Designing a minibinder against an HK97 gp10 family phage protein

How does a small protein grip a surface that asks for two kinds of chemistry? Our target, an HK97 gp10 family phage protein from a marine sediment metagenome, offers a strand with backbone groups available for hydrogen bonding, and helices where greasy side chains lie among charged ones.

Here is the target: MIPRNIMFRIANALRNELFFAFPVRGTDLKNSINVEPTEKGIVISMLEYGRYVEFGSNPHVIEPKDKKALKFEVGGETVIVKKVWHPGVRPTYFVRNTILNKLPGIIQRELAR

And here is our 75-residue starting binder: MEFFLPKKSFKLTKKEAEEKLKKLKKEAKKVTKKGEHPKGMTLYEAQIDEKTFVDVYVFSLKNEAIIIFLTPLKN

Modelled complex:
């Protein structure tokens, strides 16, 4: 059984590795990355867009749900469009690769302390 | 929001880990080894159905194992 204090240190180290492995510009998604121990394991959480960074997305059209137009800002200017073409993204697998390549060393190090 | 649902991430005896892996291989449509780390971790990808995949990390200690199940969210 891994003691609770060691589990917290493992979770914090993994969070740091995920933070530094994060492959995309922008701070909101990166700063949303969190790792918390639970009674039965570790939970990794982040904003919804994180799934697209990990697994990629196909090209698609974004349409407003409850409004006639989408509103967003570019360079401080407001842009209003009826719908937006999103070109998709390639998968990065930054979570998968970080767990596979970094977590074993984290566990061994924290158990040795 | 939880991005991944690792409810199956837990510390097991070696026997319990082997039983979970055996059950996964029987129930999944396909289980593929995707990688390993020399410090004792192996990554499997389990295809549950045509569109559903689960990453399974098995980290082996002496007489114990840690198994992490990560369920990808749909697009």
């Amino acid at each position: 059984m891994i003691p609770r204090n060691i589990m917290f240190r493992i979770a914090n180290a993994l969070r740091n590795e995920l933070f530094f492995a994060f492959p995309v510009r922008g701070t909101d998604l990166k700063n949303s990355i969190n790792v918390e121990p639970t009674e039965k394991g570790i939970v990794i959480s982040m904003l919804e867009y994180g799934r697209y960074v990990e697994f990629g997305s196909n090209p698609h059209v974004i349409e407003p749900k409850d409004k006639k137009a989408l509103k967003f800002e570019v360079g401080g200017e407001t842009v209003i469009v009826k719908k937006v073409w999103h070109p998709g993204v390639r998968p990065t697998y930054f979570v998968r690769n970080t767990i596979l390549n970094k977590l074993p060393g984290i566990i061994q190090r924290e158990l040795a302390r | 929001m939880e991005f991944f649902l690792p409810k199956k991430s837990f510390k097991l005896t070696k026997k319990e880990a082997e039983e979970k892996l055996k059950k996964l291989k029987k129930e999944a449509k396909k289980v593929t080894k995707k990688g390993e780390h020399p410090k004792g971790m192996t990554l499997y990808e389990a295809q549950i159905d045509e569109k559903t995949f689960v990453d399974v990390y098995v980290f082996s200690l002496k007489n114990e194992a840690i198994i992490i199940f990560l369920t990808p969210l749909k697009n």

Every structure and every effect of an edit here is computed, not measured. Each round edits the best design so far, which we call the template.

We begin with P72F and K74E, for which the computed result is weaker binding. In the template, the binder's P72 rests on target F55, and its K74 grazes target R51. The variant has no reliable pose, so we cannot separate the edits.

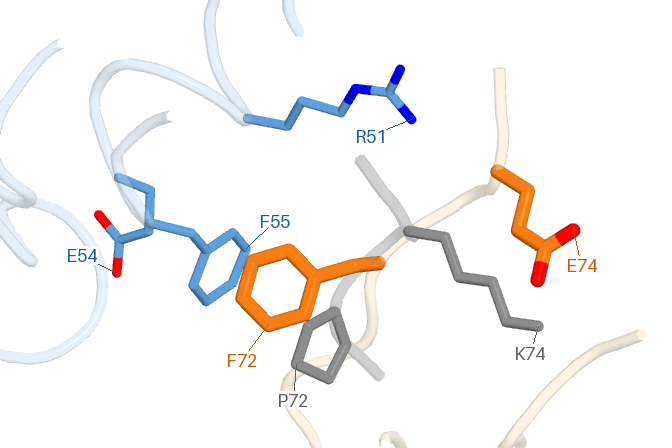
P72F and K74E on the template's pose near target R51, E54 and F55, with old side chains gray, new ones orange and target residues blue. Each close-up shows one of several predicted models, with close polar atoms joined by dashes; the discussion ignores those that don't recur across predictions.

Under K34D and K74F, predicted affinity goes down sharply. These binder lysines only brush target R96 and R51, respectively. Such faint contacts hardly explain the drop, and no trustworthy pose emerges.

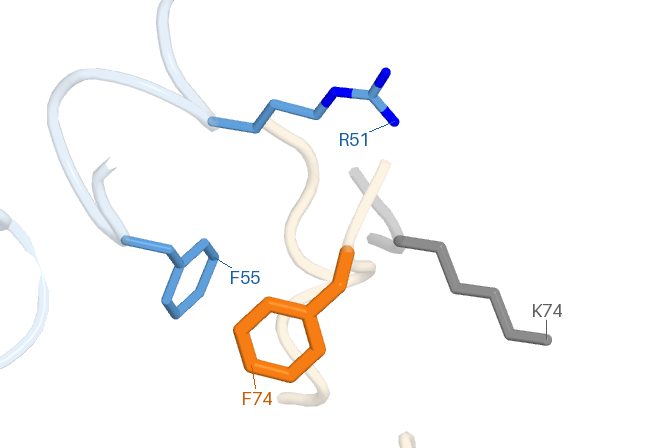
K74F on the template's pose, near target R51 and F55.

Let's talk about K74D. It leaves predicted binding about the same. The lysine's light touch on target R51 goes, and the aspartate finds no steady partner despite its complementary charge. This loop position seems to contribute little, and we keep the template.

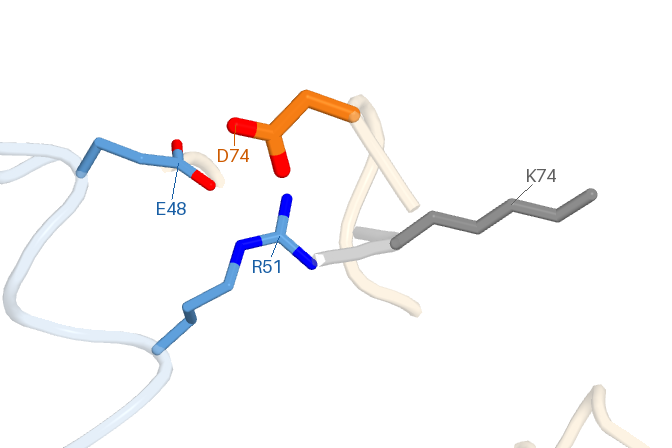
K74D near target E48 and R51, with the old binder on the new pose.

F3A with K39Y renders the binder less potent in the prediction. The binder's F3, on its first strand, lies against target F55, while its loop residue K39 skims target G105 and Q108. Alanine gives up an aromatic contact, a plausible cost, but the pose is uncertain and either edit could be responsible.

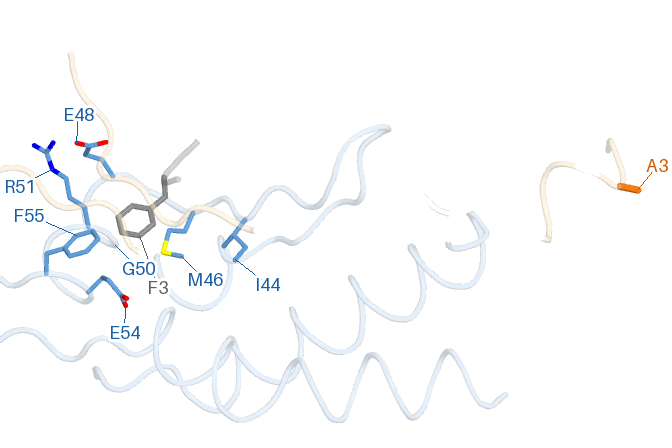
F3A on the template's pose, near target I44, M46, E54 and F55.

Once K39H and Y57M are introduced, the design is expected to be a weaker binder. Y57, on the binder's fourth strand, sits against R96, I99 and L100 of a target helix. Flexible methionine may fill that space less well than a ring, though the pose is unresolved and the histidine may matter too.

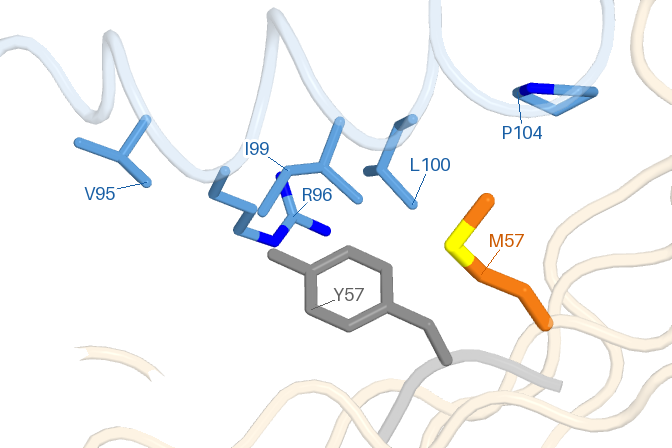
Y57M beside target R96, I99 and L100.

Computed for M1H and Y57A: much weaker binding. The binder's M1 leans on target E48 in the template, and the variant cannot be placed with confidence. Alanine removes the ring at 57, which might leave target I99 and L100 poorly covered.

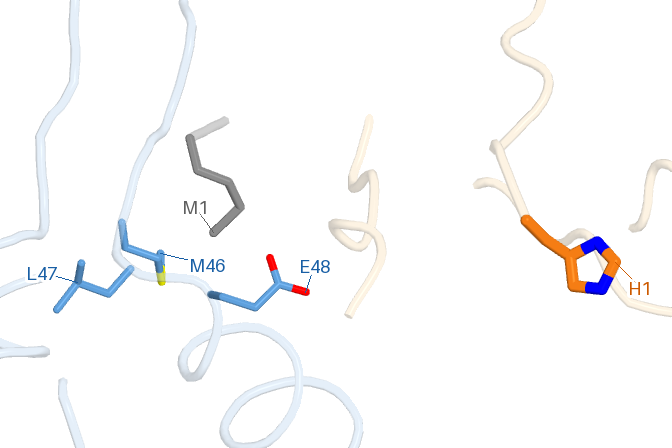
M1H on the template's pose, near target M46, L47 and E48.

Under P6L and Y57Q, modelled affinity falls steeply, with no dependable pose. The binder's P6 has no steady target contact, though replacing a proline can alter the backbone. Glutamine at 57 would bring a polar amide to hydrocarbon side chains, a likely mismatch.

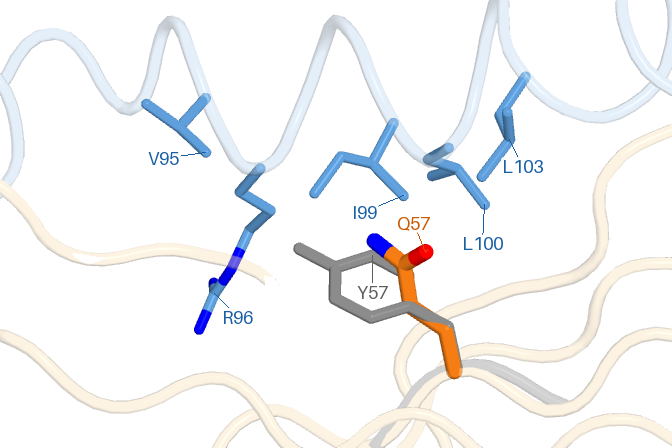
Y57Q on the template's pose, near target R96, I99 and L100.

Let's turn to D55Q with I66Y. The pair hurts predicted binding and leaves the pose in doubt. The binder's D55 forms a salt bridge with target R96, which neutral glutamine cannot reproduce. Its I66, on the fifth strand, only grazes target I107, but the larger tyrosine could share the blame.

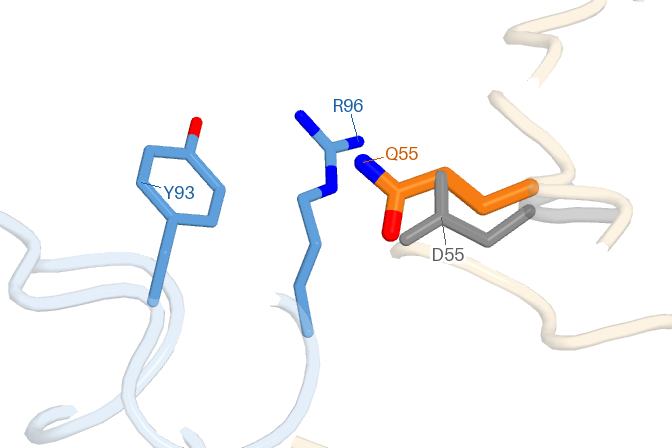
D55Q on the template's pose, near target Y93 and R96.

Y57I with L73W renders the binder far less potent, by prediction. The binder's L73 just reaches target F55, and we get no credible pose for its replacement. Isoleucine at 57 is greasy but branched, hinting that this spot cares about shape.

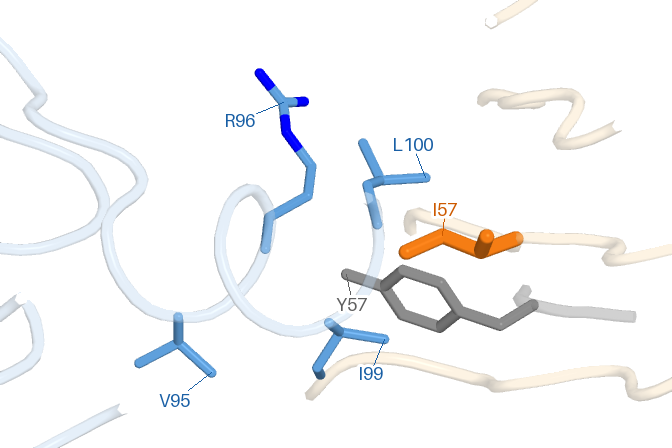
Y57I beside target R96, I99 and L100.

Once E45T is introduced, we have a weaker predicted binder. E45, on the binder's third strand, also makes a salt bridge to target R96, whereas the short, neutral threonine scarcely reaches it. With a lone edit, we can reasonably infer that the charge pair is useful.

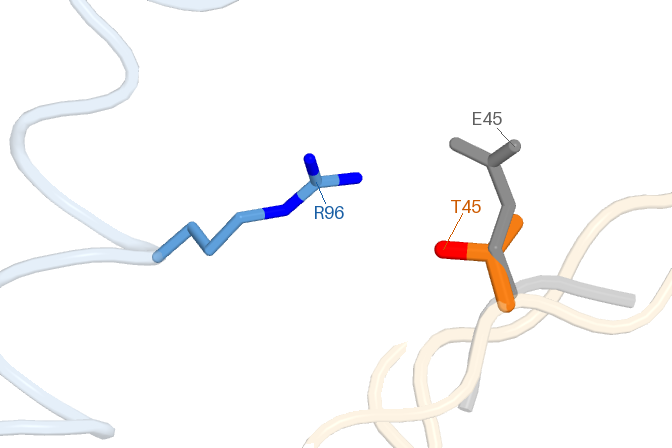
E45T beside target R96.

Computed for Y57W: far weaker binding, without a convincing pose. Tryptophan is aromatic too, so that property alone is not enough. Its double ring is probably too bulky for the tyrosine's place against target R96, I99 and L100.

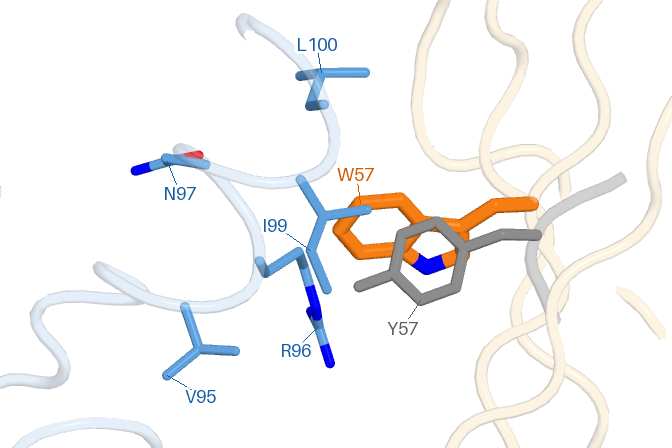
Y57W beside target R96, I99 and L100.

Under F3K and Y57L, expected affinity drops heavily. The binder loses both the ring that meets target F55 and the ring that meets target I99 and L100. Either could matter, and the uncertain pose cannot tell us which.

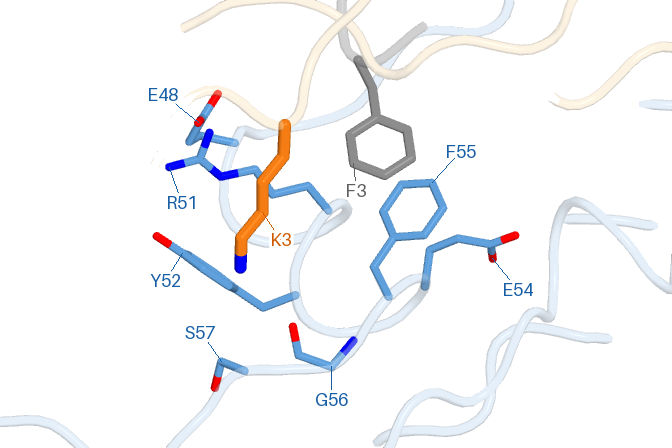
F3K on the template's pose, near target R51, E54 and F55.

Now let's talk about L43F. It hurts predicted binding badly. L43, on the binder's third strand, nestles against target R96, the arginine held by both salt bridges. No firm pose emerges, but a rigid ring may crowd that arrangement.

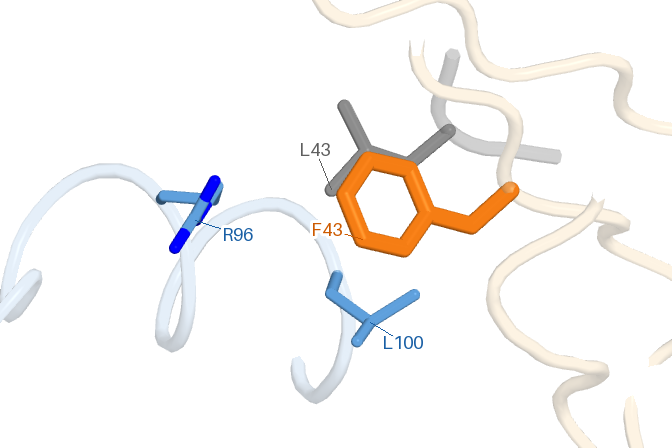
L43F beside target R96 and L100.

F4L renders the binder more potent in the model. The phenylalanine on the binder's first strand only brushes target V43, while leucine settles against target K40 and G41. The smaller side chain seems to fit the beginning of the target's strand better. F4L enters the template.

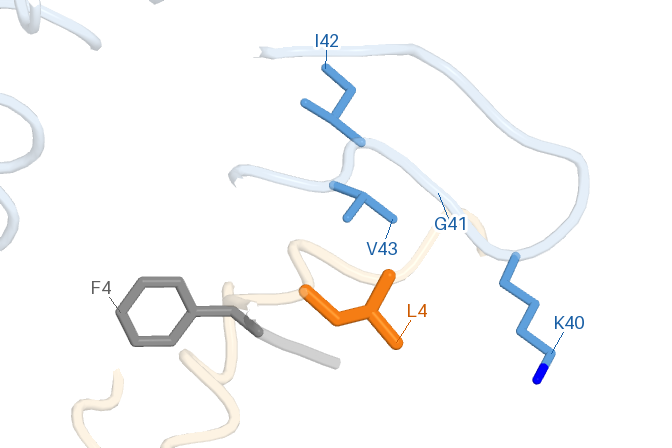
F4L near target K40, G41 and V43, with the old binder on the new pose.

Once K11E and Y57F are introduced, the design becomes a tighter binder, as computed. The binder's loop position 11 touches target M1 before and after. In the current template Y57 contacts target I99 and L100, and F57 adds R96. Elsewhere, binder F3 gains target M46 and E54, and binder F10 gains target I42, while binder L61 loses target Q108.

Phenylalanine keeps the six-membered ring that all the earlier replacements at 57 gave up or enlarged, and shedding the hydroxyl may suit this greasy patch. We cannot divide the credit, and both edits carry forward.

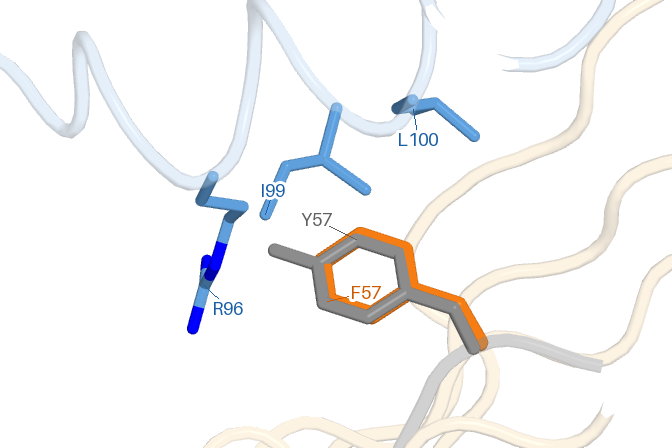
Y57F beside target R96, I99 and L100.

Computed for L4K and M41F: much weaker binding. Lysine at binder position 4 leaves target K40 and G41, perhaps repelled by the like charge, and merely skims target I42 and V43. On the binder's third strand, F41 keeps methionine's contacts with target I99, L100 and P104 and adds L103. Binder M1 also gains target F55.

But binder H37 loses target P104 and its hydrogen bond to the backbone of target N101, and binder F59 loses target I107. The new ring may be wedging its neighbours away.

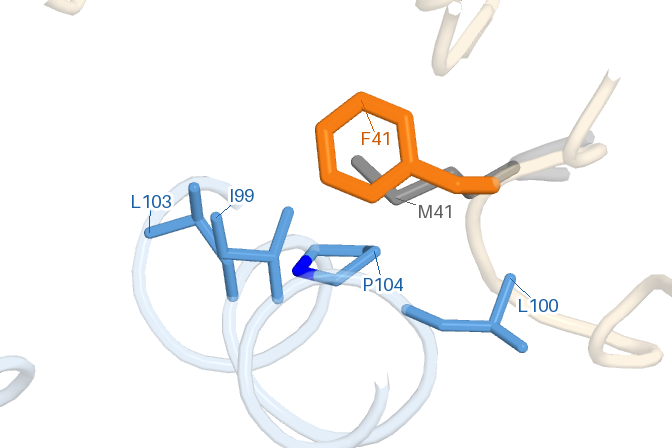
M41F beside target I99, L100, L103 and P104.

Under F3W and F57Q, predicted affinity goes down a long way, and no reliable pose remains. In the template, binder F3 makes a backbone hydrogen bond with target I44 and sits among target I44, M46, E54, F55 and V95. Tryptophan might overfill that space, while glutamine again replaces the ring facing target I99 and L100.

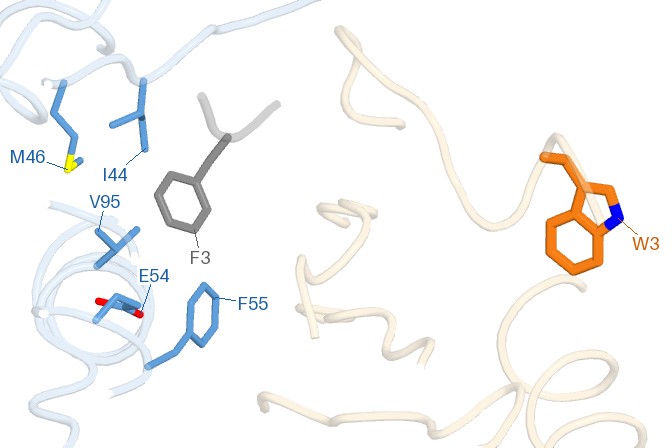
F3W on the template's pose, near target I44, M46, F55 and V95.

Let's talk about E2K with F59L. Together they help predicted binding. Binder position 2 keeps target S45 but releases V43, and position 59, on the fourth strand, keeps target P104 and I107 but releases Q108. Binder M1 gains target G50, while binder F3 loses its packing against target I44, M46 and E54. These mostly lost contacts do not explain the gain, but both edits join the template.

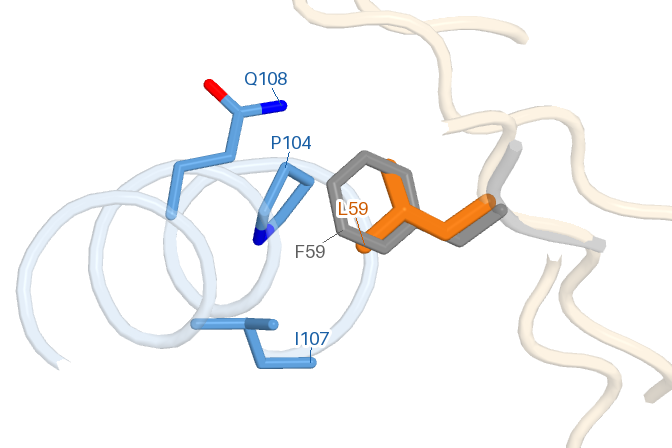
F59L beside target P104, I107 and Q108.

That template is our best design overall. It carries E2K, F4L, K11E, Y57F and F59L, has a confidently modelled interface, and is predicted to bind far better than the start.

Its sequence is: MKFLLPKKSFELTKKEAEEKLKKLKKEAKKVTKKGEHPKGMTLYEAQIDEKTFVDVFVLSLKNEAIIIFLTPLKN

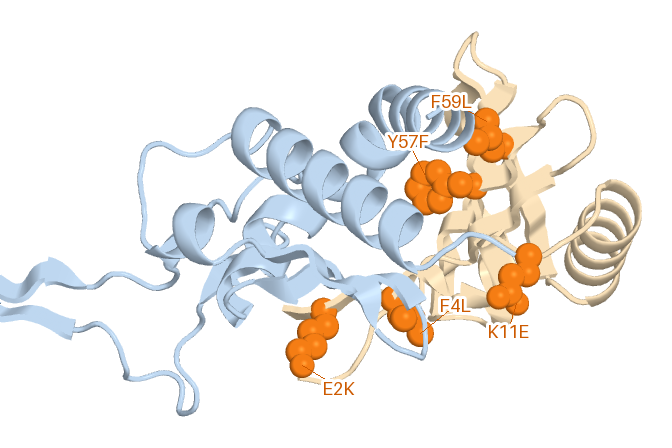
The final complex, with the target pale blue, the binder pale orange and side chains that differ from the start as orange spheres.

So what does this target want? The predictions favor a binder strand paired with the target's, with backbone hydrogen bonds from binder M1, F3, L5 and K7 to target M46, I44, I42 and K40, respectively. Along it, they favor phenylalanine at 3, against target F55 and V95, and leucine at 4, against target K40 and G41.

Over the target's helices, they favor moderately sized hydrophobic side chains: binder M41, L43, F57 and L59 cover the stretch from target R96 to I107. Beside these, binder H37 bonds to the backbone of target N101, and acids at binder 45 and 55 pair with target R96, with the clearer evidence for 45.

The predictions argue against extra bulk at binder 43 and 57 and, less certainly because the edits come in pairs, against a ring at 41, lysine at 4, replacing F3, or a small, polar or aliphatic side chain at 57. Whether any of these designs really binds remains a question for experiment.